Target, an Asp23/Gls24 family envelope stress response protein from Bacillota (possibly one domain of it): MLNKNKFKNGSVKISNDIVNKIAGTSALEVEGVSALIGTMGEKITNPKKGVMKATEVEIGRDYVIVSINLVLDSESKIPETTKSVQNKVKSDIENMTGLSVSQVNINVVGIDYN

Starting binder, a nanobody: EVQLVESGGGLVQPGGSLRLSCAASGFTISDYVMAWFRQAPGKEREFVAESILPGFLEYGASVVGRFTMSRDDSKNTVYLQMNSLRAEDTAVYYCAATPVSEYSDDYSYWGQGTLVTVSS

Residues are numbered sequentially along each chain as shown, not by an antibody scheme. Proteins of the target's family are linked to envelope stress responses in bacteria. The structures and the changes in binding described here were all computed; none was measured in the laboratory.

The modelled site combined a greasy patch with a rim of positive charge. Target residues F7, I18, I22 and M96 supplied much of the patch; K4, K6, K13 and K21 supplied charge. In the starting binder, CDR1 contributed D31, which formed a salt bridge with target K6. In CDR2, I52, L53 and F56 covered the greasy patch, while E50 and E58 formed salt bridges with target K21. In CDR3, V100 and S101 paired backbone to backbone with target S15 and K13, and Y103 lay against target I18 and M52.

Each design altered the current baseline, and replaced it only if predicted to bind better.

## Y103→R

This substitution exchanged a CDR3 tyrosine for arginine. For the Y103→R variant, the predicted binding affinity declined sharply. In the baseline, Y103 rested on target I18 and M52, and its backbone hydrogen-bonded to target S15. The model could not place R103 reliably. A likely reason is that a positive charge suited neither the greasy contacts nor the lysine-rich surroundings. Y103 was kept.

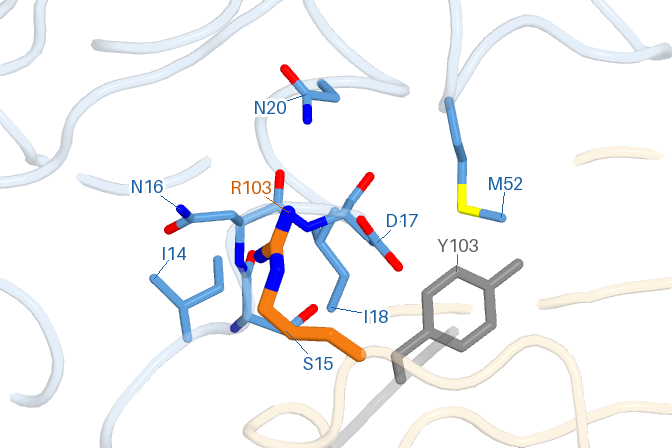
Y103→R laid onto the earlier design's pose, with the old side chain gray, the new one orange and target residues including S15, I18 and M52 blue. Throughout, dashed lines are the polar contacts of just the one model drawn; a bond that most other predictions lack is treated as absent in the text.

## V100→L/Y103→F

Two CDR3 substitutions were made together: V100→L lengthened an aliphatic side chain, and Y103→F removed a hydroxyl. With both in place, the target was predicted to be engaged worse than by the baseline. L100 kept its backbone pairing with target S15 and its contact with I18, but exchanged F7 for V12. F103 kept I18 and lost M52. Away from the substitutions, binder S30 and D31 lost their bonds to target K6, while D105 gained a salt bridge with K21. The lost polar contacts may have contributed, but the pair cannot be separated.

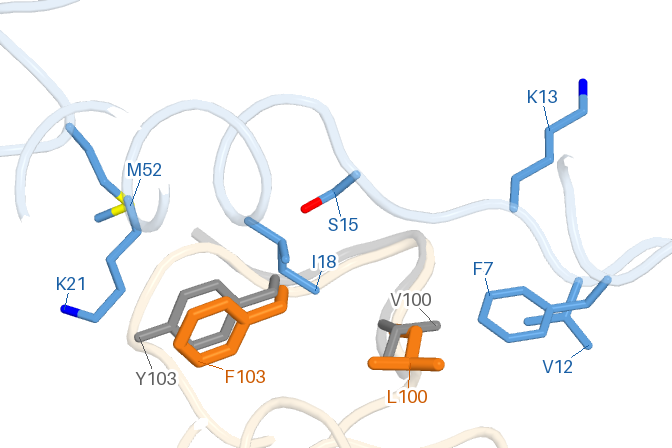
V100→L/Y103→F beside target residues including F7, V12, I18 and M52.

## G55→D

This substitution gave a CDR2 glycine an acidic side chain. If the binder underwent G55→D, its complex with the target was predicted to form more readily. G55 had made only slight contact with target M96. D55 lay against M96 and added a salt bridge with target K4, although binder D31 lost its packing on V12. The gain probably reflects a negative charge meeting a lysine. D55 was carried forward into the new baseline.

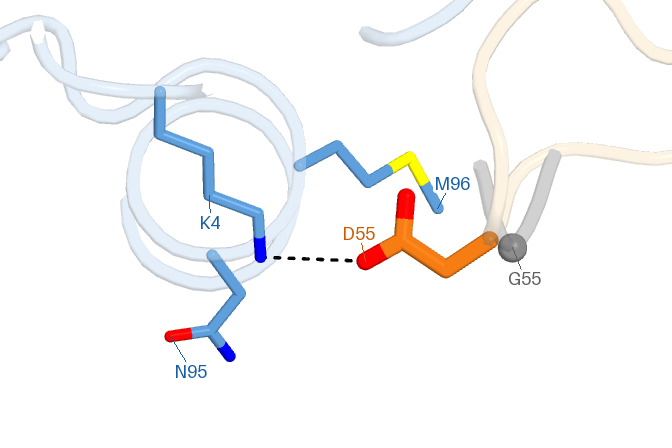
G55→D with target residues K4, N95 and M96.

## S101→I

Here a small polar residue in CDR3 became a bulky aliphatic one. When S101→I was introduced, the complex with the target was predicted to be weaker. S101 had touched target K13 and paired with it backbone to backbone; I101 kept the side-chain contact but lost the pairing. Binder D31 regained its packing on target V12. Bulky, nonpolar isoleucine was probably a poor match for charged K13. The baseline, with D55, stood.

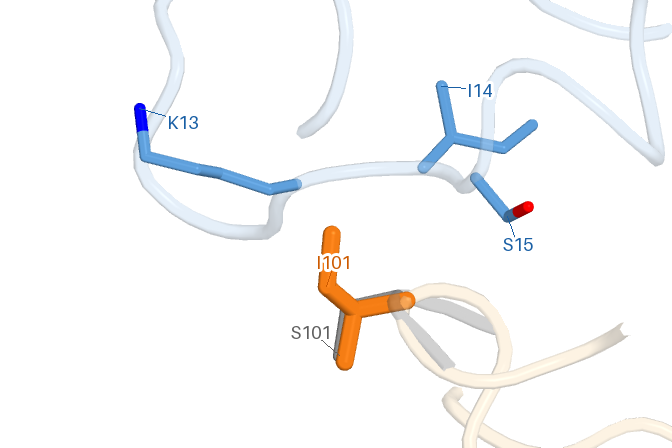
S101→I with target residues K13, I14 and S15.

## F56→K

This substitution replaced an aromatic ring in CDR2 with a charged chain. F56→K in the binder was predicted to make it a much poorer binder than the baseline. F56 had covered target K21, I22 and M96, but K56 had no dependable placement in the model. The likely cost was twofold: a greasy surface lost its aromatic partner, and a second positive charge arrived near K21. F56 stayed.

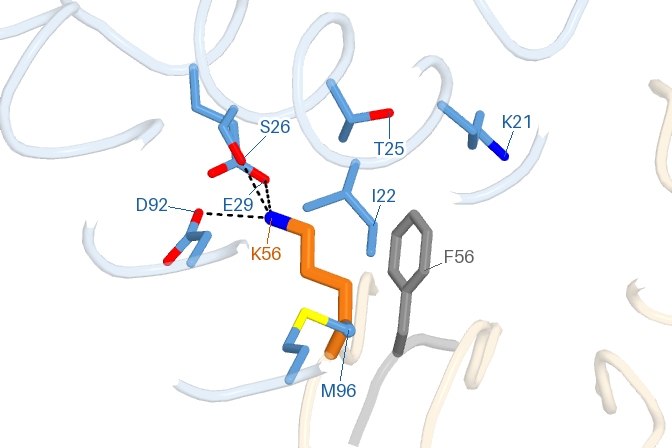
F56→K with target residues including K21, I22 and M96.

## S101→A/Y103→W

This design trimmed S101 to alanine and enlarged Y103 to tryptophan, both in CDR3. For the S101→A/Y103→W variant, the predicted binding affinity held about steady. A101 still touched target K13 without the former backbone pairing. W103 kept its backbone bond to target S15 and its packing on I18, left M52, and reached D17, K21 and G50. Elsewhere, binder F47 and D105 gained contacts with target K49, and E58 packed on K21, while D55 lost its salt bridge with K4. The broad aromatic surface of tryptophan may have offset losses elsewhere. Neither substitution was carried forward.

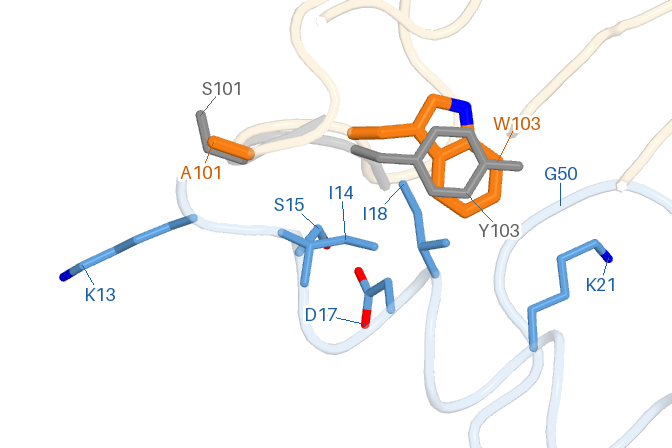
S101→A/Y103→W with target residues including K13, D17, I18, K21 and G50.

## F56→L/Y103→I

Both aromatic residues, F56 in CDR2 and Y103 in CDR3, became aliphatic. With F56→L/Y103→I in place, the target was predicted to be engaged far worse than by the baseline. The original rings had covered target K21, I22 and M96 on one side, and I18 and M52 on the other. Neither replacement could be positioned with confidence. Since both new residues were still hydrophobic, the loss of aromatic surface is a plausible cause, though the pair does not show which position mattered more.

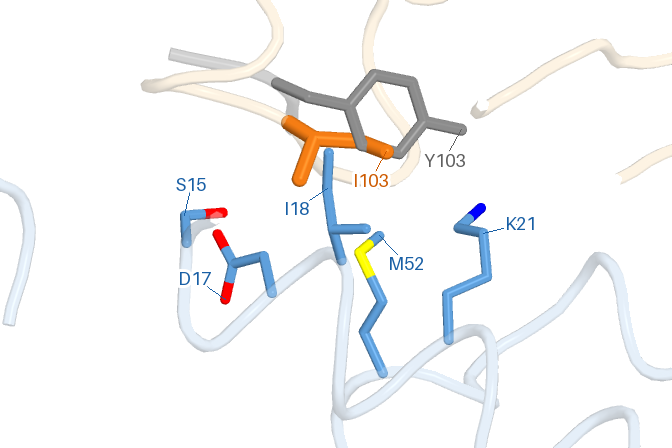
Y103→I with target residues including S15, I18, K21 and M52.

## D55→Y

This substitution turned the acidic CDR2 residue of the baseline into an aromatic one. If the binder underwent D55→Y, its complex with the target was predicted to form less readily. D55 had bridged to target K4 and packed on M96. Y55 gave up both contacts and lay against target L2 instead. A neutral ring could not replace the charge pairing with lysine, which probably explains the decline. D55 remained.

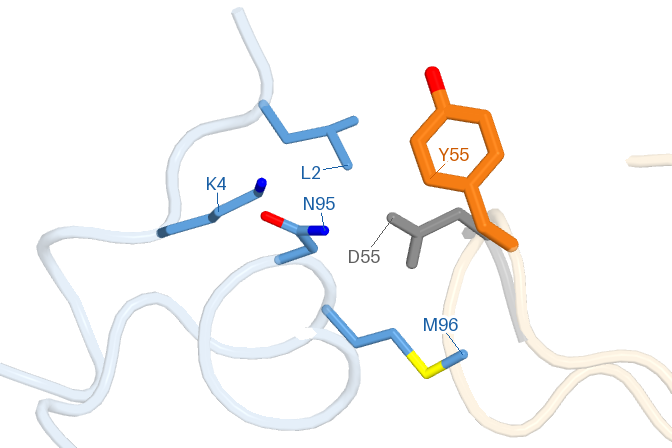
D55→Y with target residues L2, K4, N95 and M96.

## I52→L/S104→G

A CDR2 isoleucine became leucine, and a CDR3 serine became glycine. When I52→L/S104→G was introduced, the complex with the target was predicted to be about the same. L52 kept its packing on target I18 but lost K21, while binder E58 gained packing on K21. S104 had only grazed target D17 and M52; G104 still brushed D17, and neighbouring Y103 now packed on it. Leucine preserved the greasy character at position 52, which may be why little changed. The baseline kept I52 and S104.

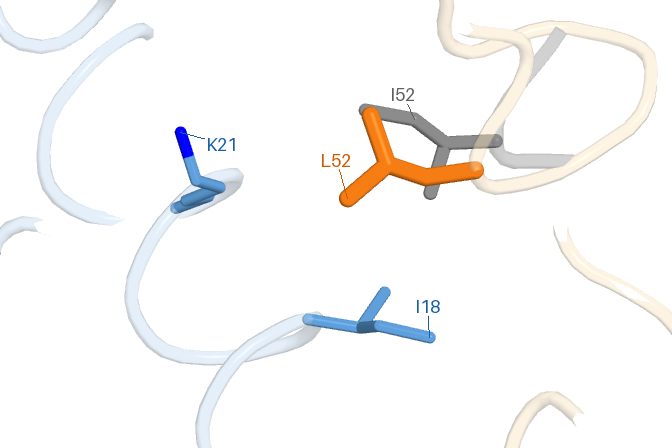
I52→L with target residues I18 and K21.

## I52→N

At the same CDR2 position, isoleucine now gave way to polar asparagine. I52→N in the binder was predicted to make it a much poorer binder than the baseline. I52 had packed on target I18 and the side chain of K21. N52 found no reliable place in the model. The probable reason is polarity: an amide is a poor partner for the greasy surface of I18. I52 was retained.

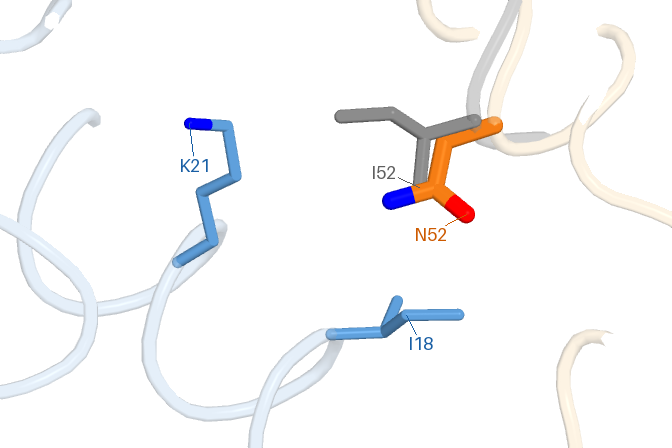
I52→N laid onto the earlier design's pose, with target residues I18 and K21.

## L53→V/D55→T

Two nearby CDR2 residues changed: L53→V shortened an aliphatic side chain, and D55→T removed a charge. For the L53→V/D55→T variant, the predicted binding affinity declined sharply. L53 had covered target F7, I18 and M96; V53 kept only M96. T55 lost the salt bridge with target K4 and merely skimmed N95 and M96. A new hydrogen bond from binder Y103 to target K21 did not rescue the design. Lost greasy contact and lost charge pairing probably both hurt, in unknown shares.

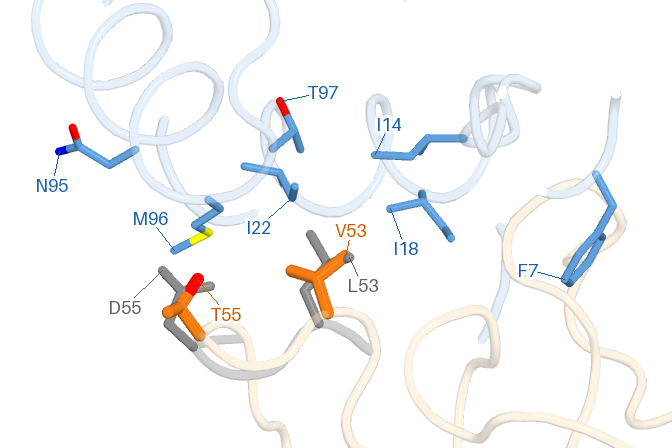
L53→V/D55→T with target residues including F7, I18, N95 and M96.

## I52→V/L53→I

Neighbouring CDR2 residues were exchanged for other aliphatic ones, I52→V and L53→I. With both in place, the target was predicted to be engaged worse than by the baseline. V52 still touched target I18 and K21. I53 kept M96 but lost F7 and I18, which L53 had covered. The altered shape at position 53 may therefore have mattered more, but the two substitutions were not tested apart. Both original residues stayed.

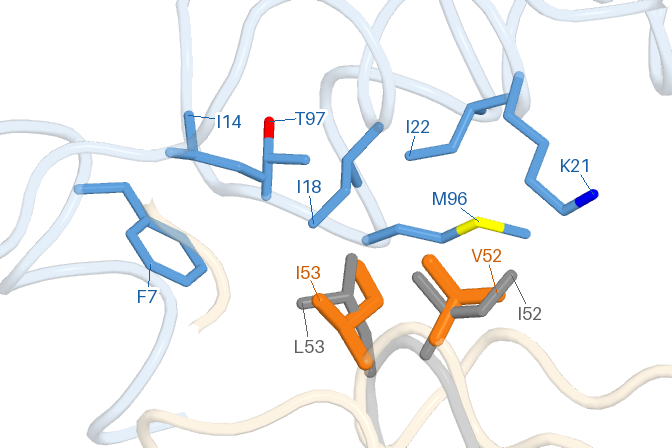
I52→V/L53→I with target residues including F7, I18, K21 and M96.

## V33→N/F56→R

This design placed asparagine at V33 in CDR1 and arginine at F56 in CDR2. If the binder underwent V33→N/F56→R, its complex with the target was predicted to form far less readily. V33 had only brushed target I18, whereas F56 had packed on K21, I22 and M96. Neither new side chain could be placed with confidence. Arginine brought positive charge to a greasy spot beside K21, a likely source of trouble, though the asparagine may also have contributed.

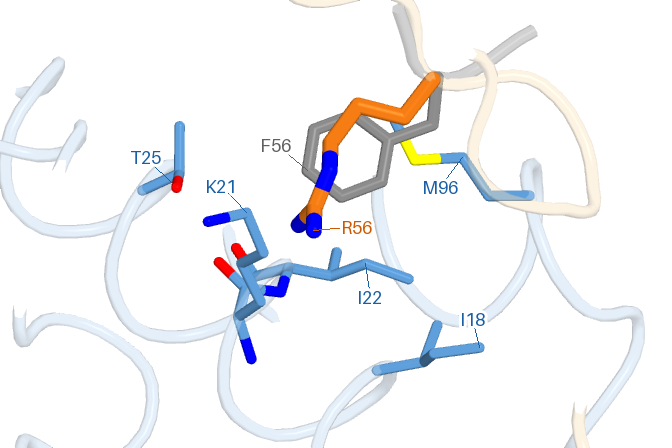
F56→R laid onto the earlier design's pose, with target residues including K21, I22 and M96.

## V100→Y

A compact CDR3 valine became a large tyrosine. When V100→Y was introduced, the complex with the target was predicted to be about the same. Y100 preserved the packing on target F7 and I18 and the backbone pairing with S15, adding another backbone hydrogen bond to S15. Binder D31, P54 and Y103 also gained packing on target V12, L2 and D17, respectively. The contacts do not explain why these additions brought no clear gain. V100 was kept.

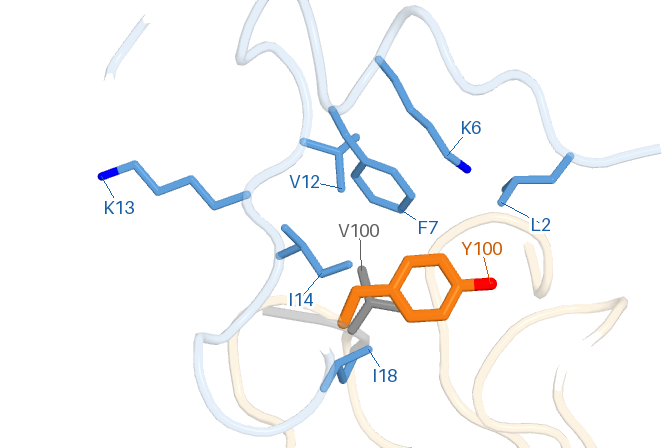
V100→Y with target residues including F7, V12, I14 and I18.

## S104→N/D105→T

Two adjacent CDR3 residues at the edge of the site were changed. S104→N/D105→T in the binder was predicted to leave it about on par with the baseline. N104 still grazed target D17, but lost S104's slight touch on M52. T105 lost the faint contact D105 had made with M52. Binder Y103 lost its backbone bond to target S15 while gaining packing on D17, and D31 gained packing on V12. With such light contacts at the altered positions, a small effect is unsurprising.

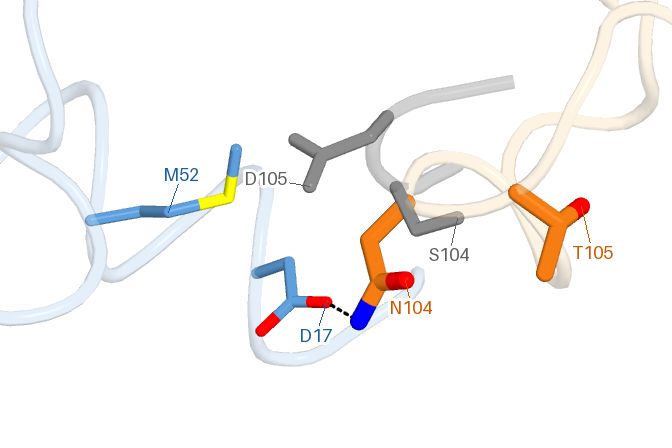
S104→N/D105→T with target residues D17 and M52.

## I52→L/D105→G

This design joined the CDR2 substitution I52→L with the loss of an acidic side chain in CDR3, D105→G. For the I52→L/D105→G variant, the predicted binding affinity improved. L52 packed on target I18 and K21, just as I52 had, and G105 still only brushed M52. Binder E58 gained packing on target K21, and Y103 gained a hydrogen bond to it. Similar gains had appeared in designs that did not improve, so the contacts do not fully explain the result, nor do they divide the credit. L52 and G105 joined D55 in the new baseline.

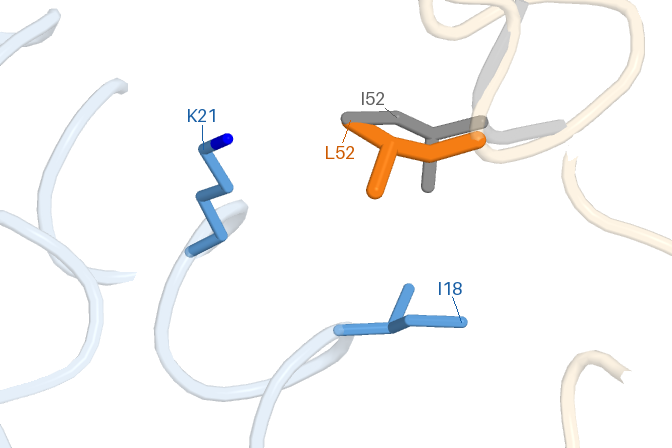
I52→L with target residues I18 and K21.

## S108→A

This substitution removed a hydroxyl from CDR3. With S108→A in place, the target was predicted to be engaged about as well as by the baseline. Neither S108 nor A108 made lasting contact with the target, so a small change in polarity there probably had little to act on. S108 was kept.

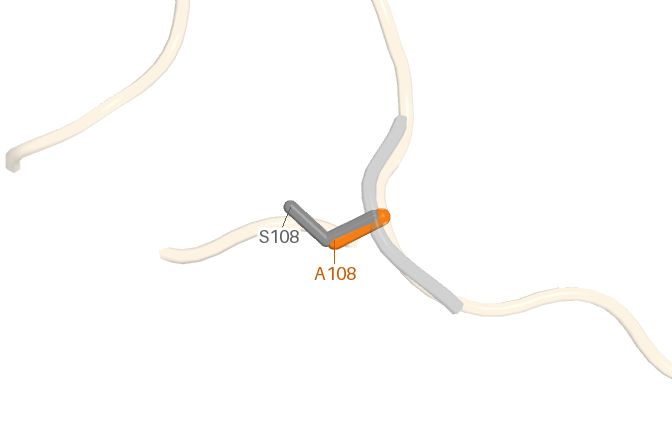
S108→A, with no target residue close enough to be drawn.

## P99→A/S108→A

Two CDR3 residues, P99 and S108, both became alanine. If the binder underwent P99→A/S108→A, its complex with the target was predicted to form about as readily. None of the old or new side chains held a steady contact with the target. Their distance from it is a reasonable explanation, and neither substitution was carried forward.

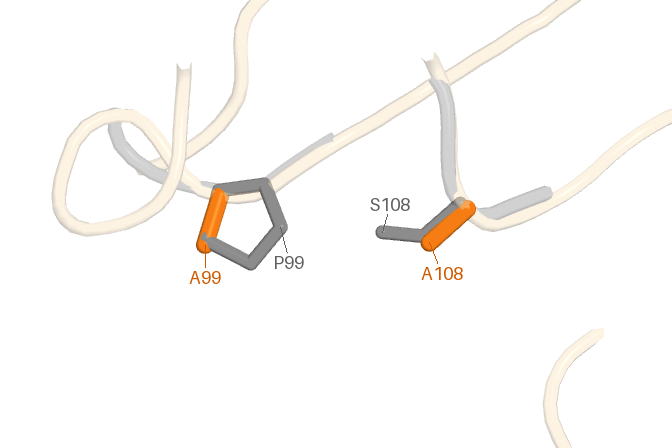
P99→A/S108→A, with no target residue close enough to be drawn.

## The best design

The best design carried G55→D, I52→L and D105→G, and was predicted to bind far better than the starting nanobody. Its modelled interface was confident. It retained the original greasy core and the bridges to target K6 and K21, with D55 adding one to K4.

Final binder: EVQLVESGGGLVQPGGSLRLSCAASGFTISDYVMAWFRQAPGKEREFVAESLLPDFLEYGASVVGRFTMSRDDSKNTVYLQMNSLRAEDTAVYYCAATPVSEYSGDYSYWGQGTLVTVSS

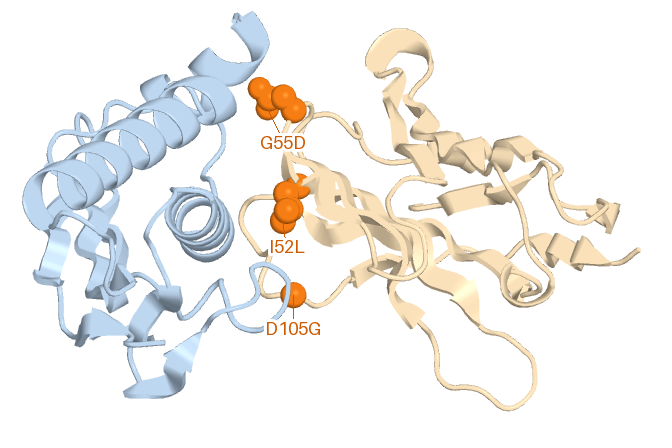
The whole final complex, with the target pale blue, the binder pale orange and the side chains that differ from the start shown as orange spheres.

## What this target wants from a binder

The predictions favor a greasy CDR2 core edged with acid. Position 52 needs an aliphatic side chain: isoleucine and leucine both served, while asparagine was strongly disfavored. Position 53 favors leucine, which reached target F7, I18 and M96; valine and isoleucine lost part of that coverage, though each was tested alongside another change. Position 56 favors phenylalanine. Lysine there was strongly disfavored, as were designs containing arginine or leucine, each paired with another substitution.

Acidic residues suit the lysine-rich rim. Aspartate at 55 was favored over glycine and tyrosine, and modelled bridges from D31, E50 and E58 point the same way, though those three were never varied. Negative charge is not needed everywhere: the design with glycine at 105 improved, but only together with leucine at 52.

In CDR3, position 103 favors a broad aromatic residue. Tyrosine served well and tryptophan was tolerated in a pair, whereas arginine was strongly disfavored. Position 100 accepted valine or tyrosine, and position 101 is better kept small than filled with isoleucine. Positions 99 and 108 appear to offer little leverage. Above all, the predictions advise against placing positive or strongly polar side chains in the greasy core.